Researcher: The target is sporulation protein YabP from unclassified Candidatus Arthromitus; the sequence may be one domain of it.
Target: MEHKKDNSTELTKKSNILLENRRNISISGVFEVLSFDDEKVTLNTVLKKLEIIGNNLKISKLDLKNGEISITGNINECRYLDDKKVKSEKSKFSLVKKLLGKNK
Starting nanobody, numbered sequentially from its first residue: QVQLQESGGGLVQAGGSLRLSCVASGRIPDNTQLVWFRQAPGKERKFVAAILGELINYAESVKGRFTISRDNAKNTVHLQMNSLKPEDTAVYYCHSYDSSSGEEYWGKGTQVTVSS

Folding the sequences together gives this model.
Amino acid sequence: MEHKKDNSTELTKKSNILLENRRNISISGVFEVLSFDDEKVTLNTVLKKLEIIGNNLKISKLDLKNGEISITGNINECRYLDDKKVKSEKSKFSLVKKLLGKNK
Amino acid sequence: QVQLQESGGGLVQAGGSLRLSCVASGRIPDNTQLVWFRQAPGKERKFVAAILGELINYAESVKGRFTISRDNAKNTVHLQMNSLKPEDTAVYYCHSYDSSSGEEYWGKGTQVTVSS
């Protein structure tokens, strides 16, 4: 018999992020921890890869059966990783446009 | 109150191996994050390897050469260091974090010197 993880578990397809006091971040919808150290934790989530960047990061709760992780430390960034380099080039191009149009 | 004691450092030629141990004097909960850091002279302390349950991660510079492991019965964490390079020269520190209490503990460090 096939074991199917049906779409009836729509709540498990959600990934929520709760950031408290910039010190504690709790994330749901996590499939795995791809890497972690004291400055960066990289997660594979239902909404793609997610990076948590900071200082003195420690994993305070890890429950991958329920797709949950909590991290404590000084949180600086929380960002999703896209496959495309176009965002980088767009950001660079947008900055140039701002500089050129500053006096208008 | 937990005290951490590192051992196993020393002088070794490049390409050689060392095994570091970190022994805790008190009870360490099963789900305690254990980390090796290192600090070269004049540099900031840097992450080397961590173990939390079955989750293991390494700094890119040591992947494939270093292996972290834990012996819960002896309250000990090990760092097996193979193919050592002069760049690995540093004081190595053991660190533990207890998520239930929020307490952090540091060892006093063990010197590793890799000669070329």
């Amino acid at each position: 018999m096939e074991h199917k993880k049906d779409n009836s578990t729509e709540l498990t397809k959600k990934s929520n992020i709760l950031l408290e006091n910039r010190r504690n971040i709790s994330i749901s919808g996590v499939f795995e921890v791809l890497s972690f150290d004291d400055e960066k934790v990289t997660l594979n989530t239902v909404l793609k890869k997610l990076e948590i960047i900071g200082n003195n990061l420690k994993i305070s709760k890890l429950d991958l059966k329920n797709g949950e992780i909590s991290i404590t430390g000084n949180i600086n960034e929380c960002r999703y990783l896209d496959d495309k380099k176009v965002k980088s080039e767009k950001s660079k191009f947008s900055l140039v446009k701002k500089l050129l149009g500053k006096n208008k | 109150q937990v005290q951490l004691q590192e051992s196993g450092g020393g002088l070794v030629q490049a390409g050689g191996s060392l095994r570091l141990s970190c022994v805790a004097s008190g009870r360490i909960p099963d789900n305690t994050q254990l980390v090796w850091f290192r600090q070269a002279p004049g540099k900031e302390r840097k992450f080397v390897a961590a173990i939390l349950g079955e989750l293991i991660n390494y700094a890119e510079s040591v992947k494939g050469r270093f292996t972290i492991s834990r012996d819960n019965a002896k309250n000990t964490v090990h760092l097996q260091m193979n193919s050592l390079k002069p760049e690995d020269t540093a004081v190595y520190y053991c660190h533990s974090y207890d998520s239930s209490s929020g307490e952090e503990y540091w060892g006093k460090g063990t010197q590793v010197t890799v000669s070329s």
Everything said here about structures and outcomes is a model's computation, not a laboratory measurement.

Researcher: The first variant changes N57 in CDR2 and E104 in CDR3. Is N57->D/E104->Q a gain-of-affinity substitution?

Modeller: No, it is predicted to reduce affinity, and by a large margin, so the starting design remains the parent sequence. There, the N57 side chain hydrogen-bonds to the backbone of target F36 and lies against S35 and F36, while E104 forms a salt bridge with target K58. With both mutations in place, the model finds no reliable placement for either residue. A likely factor is charge: glutamine is neutral and cannot pair with the lysine as glutamate does. The two mutations came together, so the loss can't be divided between them.

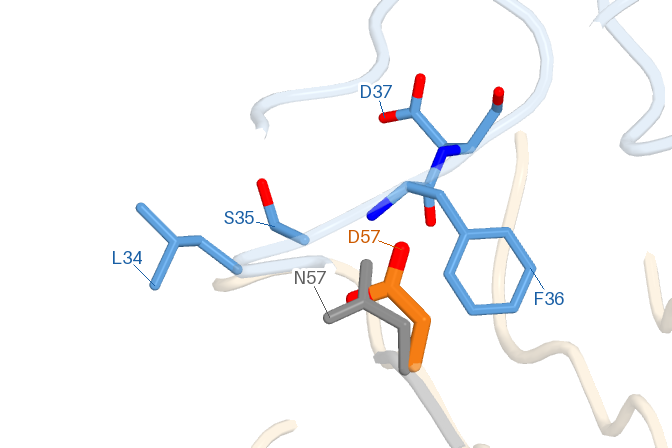
Binder N57->D, with the old side chain in gray, the new one in orange and target residues L34, S35, F36 and D37 in blue, the variant laid onto the earlier design's pose. In every panel, a dashed line is a polar contact in that particular model; the text follows the consensus of the predictions, so the two can differ.

Researcher: Next, two neighbors in CDR3. How does S99->Q/S100->N change affinity for the target?

Modeller: It probably raises it, by a plain predicted margin, and this variant becomes the parent sequence. S99 had used its side chain to hydrogen-bond to the backbone of target S60. Q99 bonds instead to the backbone of I59 and rests against both I59 and S60. Glutamine is longer than serine and still polar, which may be why it covers more of the strand. Position 100 has no lasting contact with the target before or after, so its contribution is unclear.

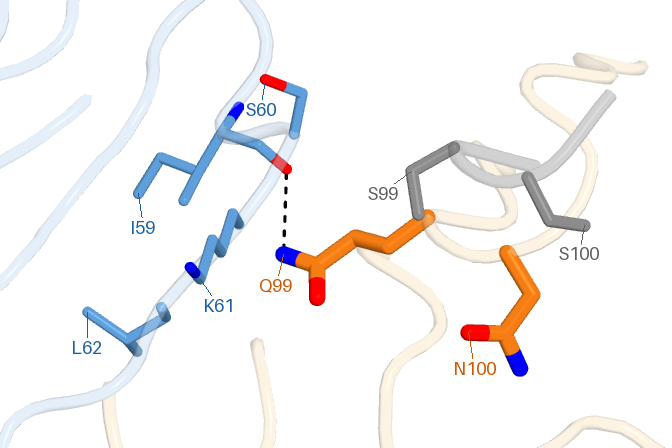
Binder S99->Q and S100->N beside target residues I59, S60, K61 and L62.

Researcher: Back to position 57, now paired with Y97 in CDR3. Is it true that N57->L/Y97->D would leave binding to the target unaffected?

Modeller: No, binding would drop sharply, according to the prediction, and the parent sequence stays. In that parent, N57 still holds the F36 backbone through its side chain, and Y97 lies over target K58 and S60. Neither L57 nor D97 is given a dependable position. Leucine's side chain cannot hydrogen-bond, so the link to F36 would be lost, which probably hurts. How much D97 adds is unknown.

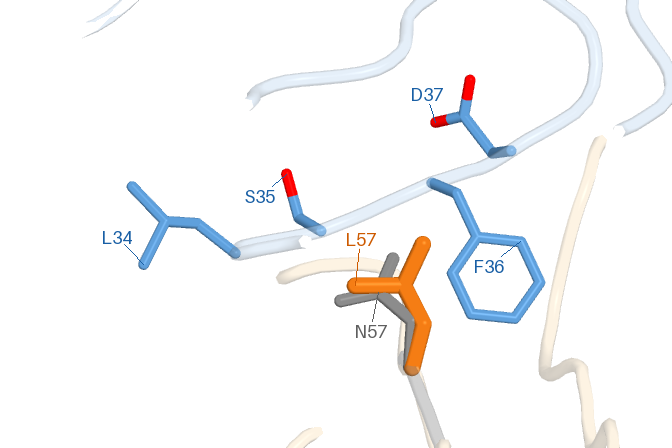
Binder N57->L near target residues L34, S35, F36 and D37, the variant laid onto the earlier design's pose.

Researcher: The next variant stays within CDR2. Does G53->Y/N57->S leave the binding affinity of the binder intact?

Modeller: No, affinity actually increases in the prediction, by a plain step, and both mutations are carried forward in the new parent sequence. G53 had no stable contact with the target, whereas Y53 reaches L62. S57 is smaller than asparagine: it keeps the side-chain hydrogen bond to the F36 backbone and the contact with F36, but gives up S35. The gain may come from the tyrosine's added aromatic surface against a hydrophobic leucine, though no variant separates the two mutations.

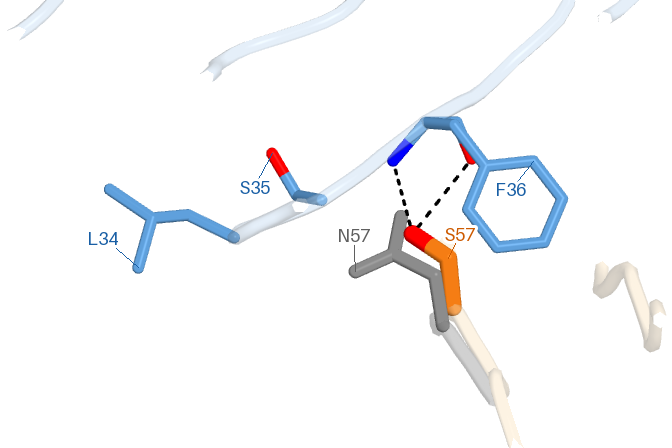
Binder N57->S next to target residues L34, S35 and F36.

Researcher: Now I51 in CDR2 and Y97 in CDR3. Is I51->M/Y97->R a gain-of-affinity substitution?

Modeller: No, the model expects a large loss of affinity, and the parent sequence is kept. I51 only grazes target F36, but Y97 sits against K58, S60 and T72. The mutated residues get no trustworthy pose. The plainest suspect is R97, which would bring a positive charge close to the positively charged K58. M51 was changed at the same time, so that remains an inference.

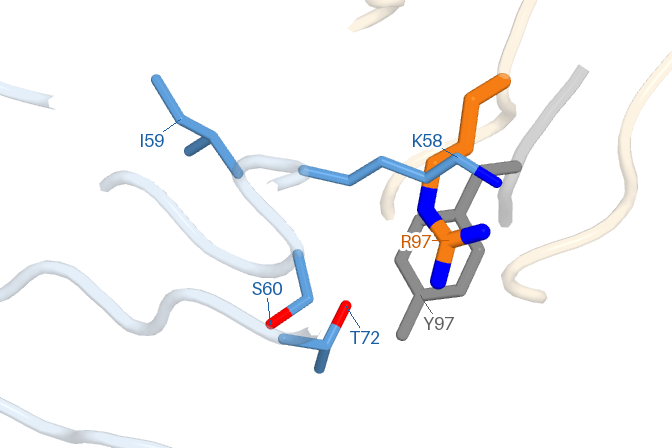
Binder Y97->R with target residues K58, I59, S60 and T72.

Researcher: Position 57 goes back to asparagine here, and Q99 in CDR3 changes too. How does S57->N/Q99->I change affinity for the target?

Modeller: It probably lowers it, with a large predicted drop, so the parent sequence stands. S57 bonds to the F36 backbone, and Q99 bonds to the I59 backbone while touching I59 and S60. In the variant, neither replacement is modelled with any certainty. Isoleucine has no polar group in its side chain, so it cannot replace glutamine's hydrogen bond; that may account for part of the drop. The share due to N57 is not isolated.

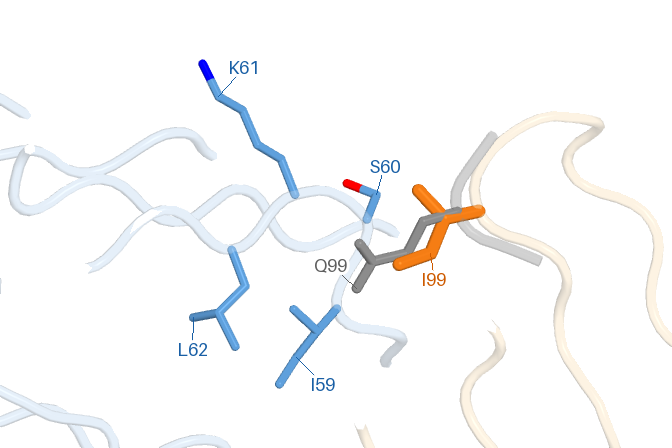
Binder Q99->I alongside target residues I59, S60, K61 and L62.

Researcher: Two hydrophobic residues in CDR2 are trimmed next. Is it true that I51->V/L55->V would leave binding to the target unaffected?

Modeller: No, binding would drop, plainly but not drastically, in the model's estimate. The parent sequence doesn't change. L55 fits among target V33, F36 and L62; V55 keeps the first two and loses L62. V51 grazes F36 much as I51 did, and S57 picks up a contact with S35 that doesn't make up for the loss. Valine is shorter than leucine, which probably explains the missing contact with L62.

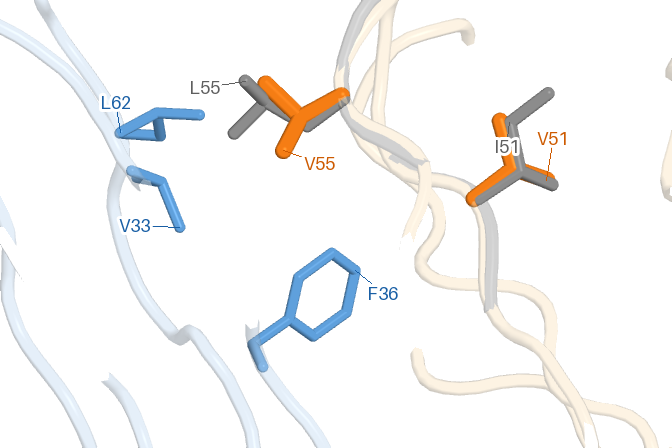
Binder L55->V and I51->V with target residues V33, F36 and L62, the old binder laid onto the new pose.

Researcher: L55 again, this time with Y97. Does L55->Y/Y97->L leave the binding affinity of the binder intact?

Modeller: No, affinity drops a great deal in the prediction, and the parent sequence is retained. L55 sits among V33, F36 and L62, and Y97 covers K58, S60 and T72. Once both are changed, the model cannot place either one convincingly. Tyrosine is bulkier and more polar than leucine, so it may suit that hydrophobic spot poorly. The exchange at 97 also removes an aromatic ring, and the two effects can't be told apart.

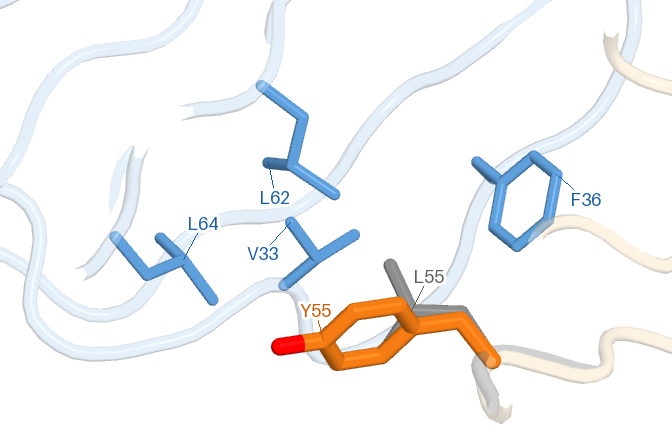
Binder L55->Y around target residues V33, F36, L62 and L64, the variant laid onto the earlier design's pose.

Researcher: Two CDR3 residues that face K58 change together. Is Y97->F/E104->L a gain-of-affinity substitution?

Modeller: No, it is computed to reduce affinity heavily, so the parent sequence holds its place. Y97 touches K58, S60 and T72, and E104 pairs its negative charge with K58. The variant's side chains have no settled pose. Leucine carries no charge, so the salt bridge cannot form, a probable source of the loss. F97 keeps the ring and loses only the hydroxyl, but this variant can't show whether that hydroxyl matters.

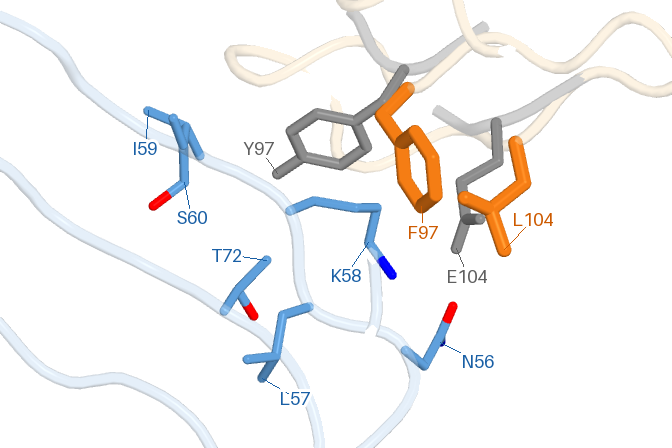
Binder Y97->F and E104->L by target residues N56, L57, K58, I59, S60 and T72, the variant laid onto the earlier design's pose.

Researcher: Now Q99 and E104, both in CDR3. How does Q99->L/E104->H change affinity for the target?

Modeller: It probably lowers it, again by a large predicted amount, and the parent sequence remains. Q99 supplies the side-chain hydrogen bond to the I59 backbone, and E104 the salt bridge to K58. Neither L99 nor H104 is positioned with confidence. Both original interactions depend on chemistry the replacements lack: leucine cannot hydrogen-bond through its side chain, and histidine has no negative charge. Which loss weighs more is left open.

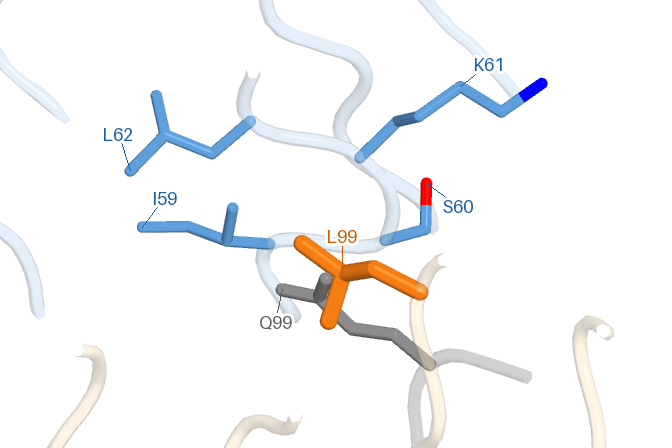
Binder Q99->L with target residues I59, S60, K61 and L62.

Researcher: This one restores the starting residues at 57 and 99 while keeping Y53 and N100. Is it true that S57->N/Q99->S would leave binding to the target unaffected?

Modeller: No, binding would drop by a wide margin, the model predicts, and the parent sequence is unchanged. N57 does what it did at the start, bonding to the F36 backbone and touching S35 and F36. S99 rests only on S60, without the hydrogen bond Q99 made to I59, and L52 in CDR2 loses its contact with F36. Serine's shorter side chain may explain the missing bond, but these contact changes look modest for so large a drop.

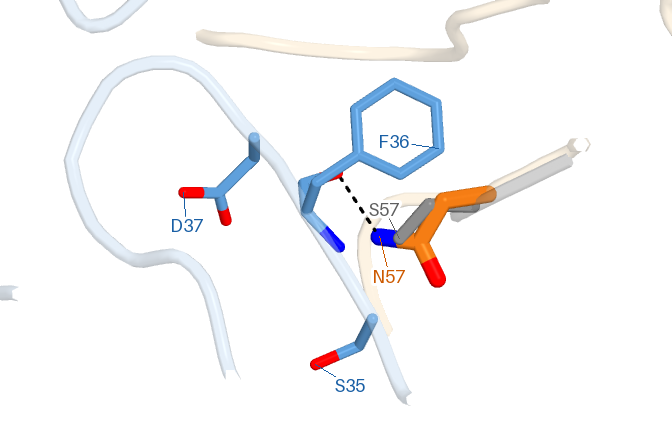
Binder S57->N beside target residues S35, F36 and D37.

Researcher: The next pair is P29 in CDR1 and D98 in CDR3. Does P29->D/D98->Y leave the binding affinity of the binder intact?

Modeller: No, affinity actually increases, plainly, in the prediction, and this variant becomes the parent sequence. None of the four side chains, old or new, has a stable contact with the target. The contacts therefore don't explain the gain, and nothing shows which mutation is responsible.

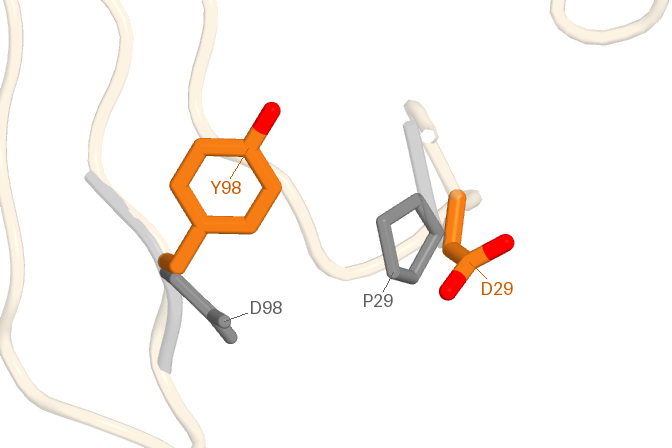
Binder P29->D and D98->Y, with no target residue close enough to be drawn.

Researcher: Y53 and Y97 change next. Is Y53->L/Y97->R a gain-of-affinity substitution?

Modeller: No, affinity is expected to fall steeply, and the parent sequence stays in place. Y53 touches L62, and Y97 now lies against K58 and S60. The model commits to no pose for L53 or R97. This is the second pairing to put arginine at 97, and both come with large predicted losses. Repulsion between R97 and K58 would fit both, though each variant carries another mutation.

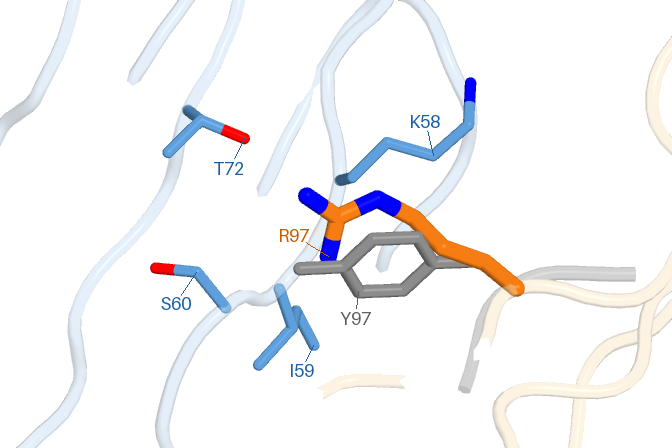
Binder Y97->R near target residues K58, I59, S60 and T72.

Researcher: Now Q33 in CDR1 and A50 in CDR2. How does Q33->R/A50->L change affinity for the target?

Modeller: It probably lowers it, and the predicted fall is large, so the parent sequence is kept. Q33 hydrogen-bonds through its side chain to the I59 backbone and touches F36, which A50 also contacts. Neither new residue has a pose worth trusting. Leucine is much larger than alanine and may crowd the space beside F36. The effect of R33 can't be separated from it.

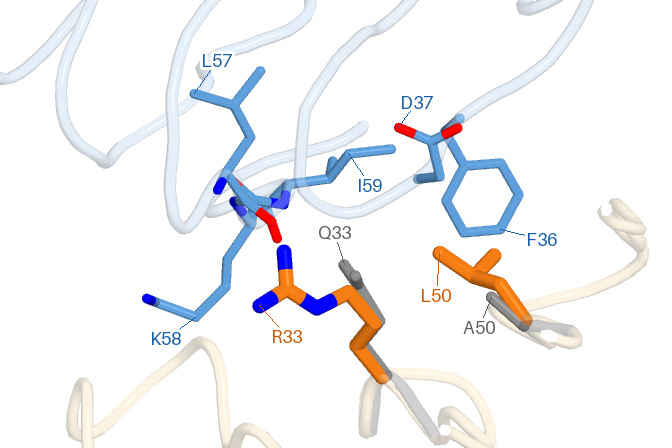
Binder Q33->R and A50->L around target residues F36, D37, L57, K58 and I59, the variant laid onto the earlier design's pose.

Researcher: Two CDR2 residues introduced earlier change again. Is it true that Y53->H/S57->A would leave binding to the target unaffected?

Modeller: No, binding would drop severely by the model's reckoning, leaving the parent sequence as it was. Y53 covers part of L62, and S57 holds the F36 backbone. The model offers no firm position for H53 or A57. Alanine lacks the hydroxyl that serine uses for its hydrogen bond, so losing that anchor is a reasonable explanation, with H53 a possible contributor.

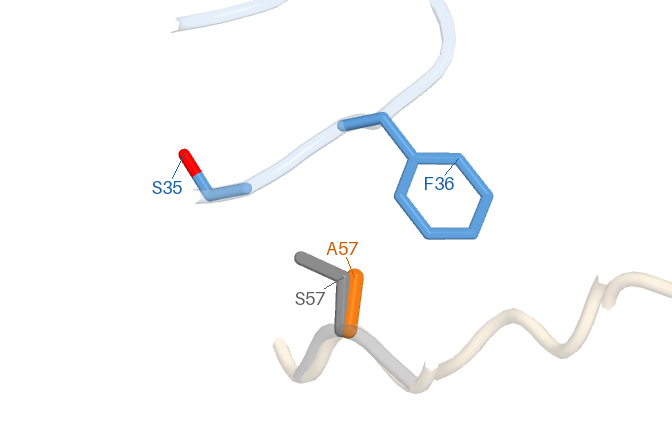
Binder S57->A with target residues S35 and F36, the variant laid onto the earlier design's pose.

Researcher: Position 55 gets a larger side chain, with I51 trimmed as well. Does I51->V/L55->W leave the binding affinity of the binder intact?

Modeller: No, affinity drops, and the predicted loss is large; the parent sequence is not replaced. W55 touches V33, L62 and L64 but loses the F36 contact that L55 had, and V51 no longer grazes F36. Tryptophan is probably too big to fit as leucine does. I51->V also accompanied the shorter V55, so neither variant tests position 55 alone.

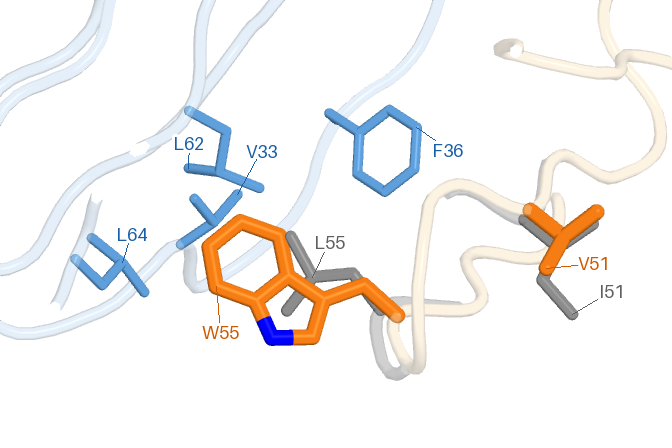
Binder L55->W and I51->V by target residues V33, F36, L62 and L64.

Researcher: Which design is the overall best, then?

Modeller: It is the parent sequence set by P29->D/D98->Y, which also carries S99->Q/S100->N and G53->Y/N57->S. Its predicted affinity is far better than the starting design's.
Best design: QVQLQESGGGLVQAGGSLRLSCVASGRIDDNTQLVWFRQAPGKERKFVAAILYELISYAESVKGRFTISRDNAKNTVHLQMNSLKPEDTAVYYCHSYYQNSGEEYWGKGTQVTVSS

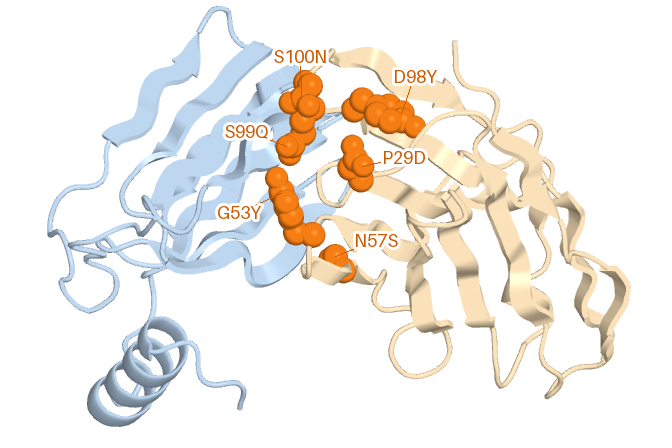
The whole complex, with the target in pale blue, the binder in pale orange and the side chains that differ from the start as orange spheres.

Researcher: What does this target want from a binder?

Modeller: The predictions favor a hydrophobic CDR2 center flanked by side chains that hydrogen-bond to the target's backbone. At 55, leucine touches V33, F36 and L62 together; valine, tyrosine and tryptophan all came with losses. Position 50 seems to want something small beside F36. Position 57 needs a side chain that can bond to the F36 backbone: serine and asparagine both do, while aspartate, leucine and alanine appear only in losing variants. Tyrosine at 53 adds contact with L62, and its replacements by leucine and histidine both coincide with large drops.

In CDR3, glutamine at 99 is favored for its reach and its bond to the I59 backbone; isoleucine, leucine and a return to serine all accompany losses. Q33 bonds to that same backbone from CDR1. Around K58, the predictions favor an aromatic tyrosine at 97 and a negative glutamate at 104. Avoid positive charge at 97 and loss of the negative charge at 104.

Most of these lessons rest on paired mutations, so they describe what travels with a loss rather than proven single causes. The gain from positions 29 and 98, away from the contacts, remains unexplained.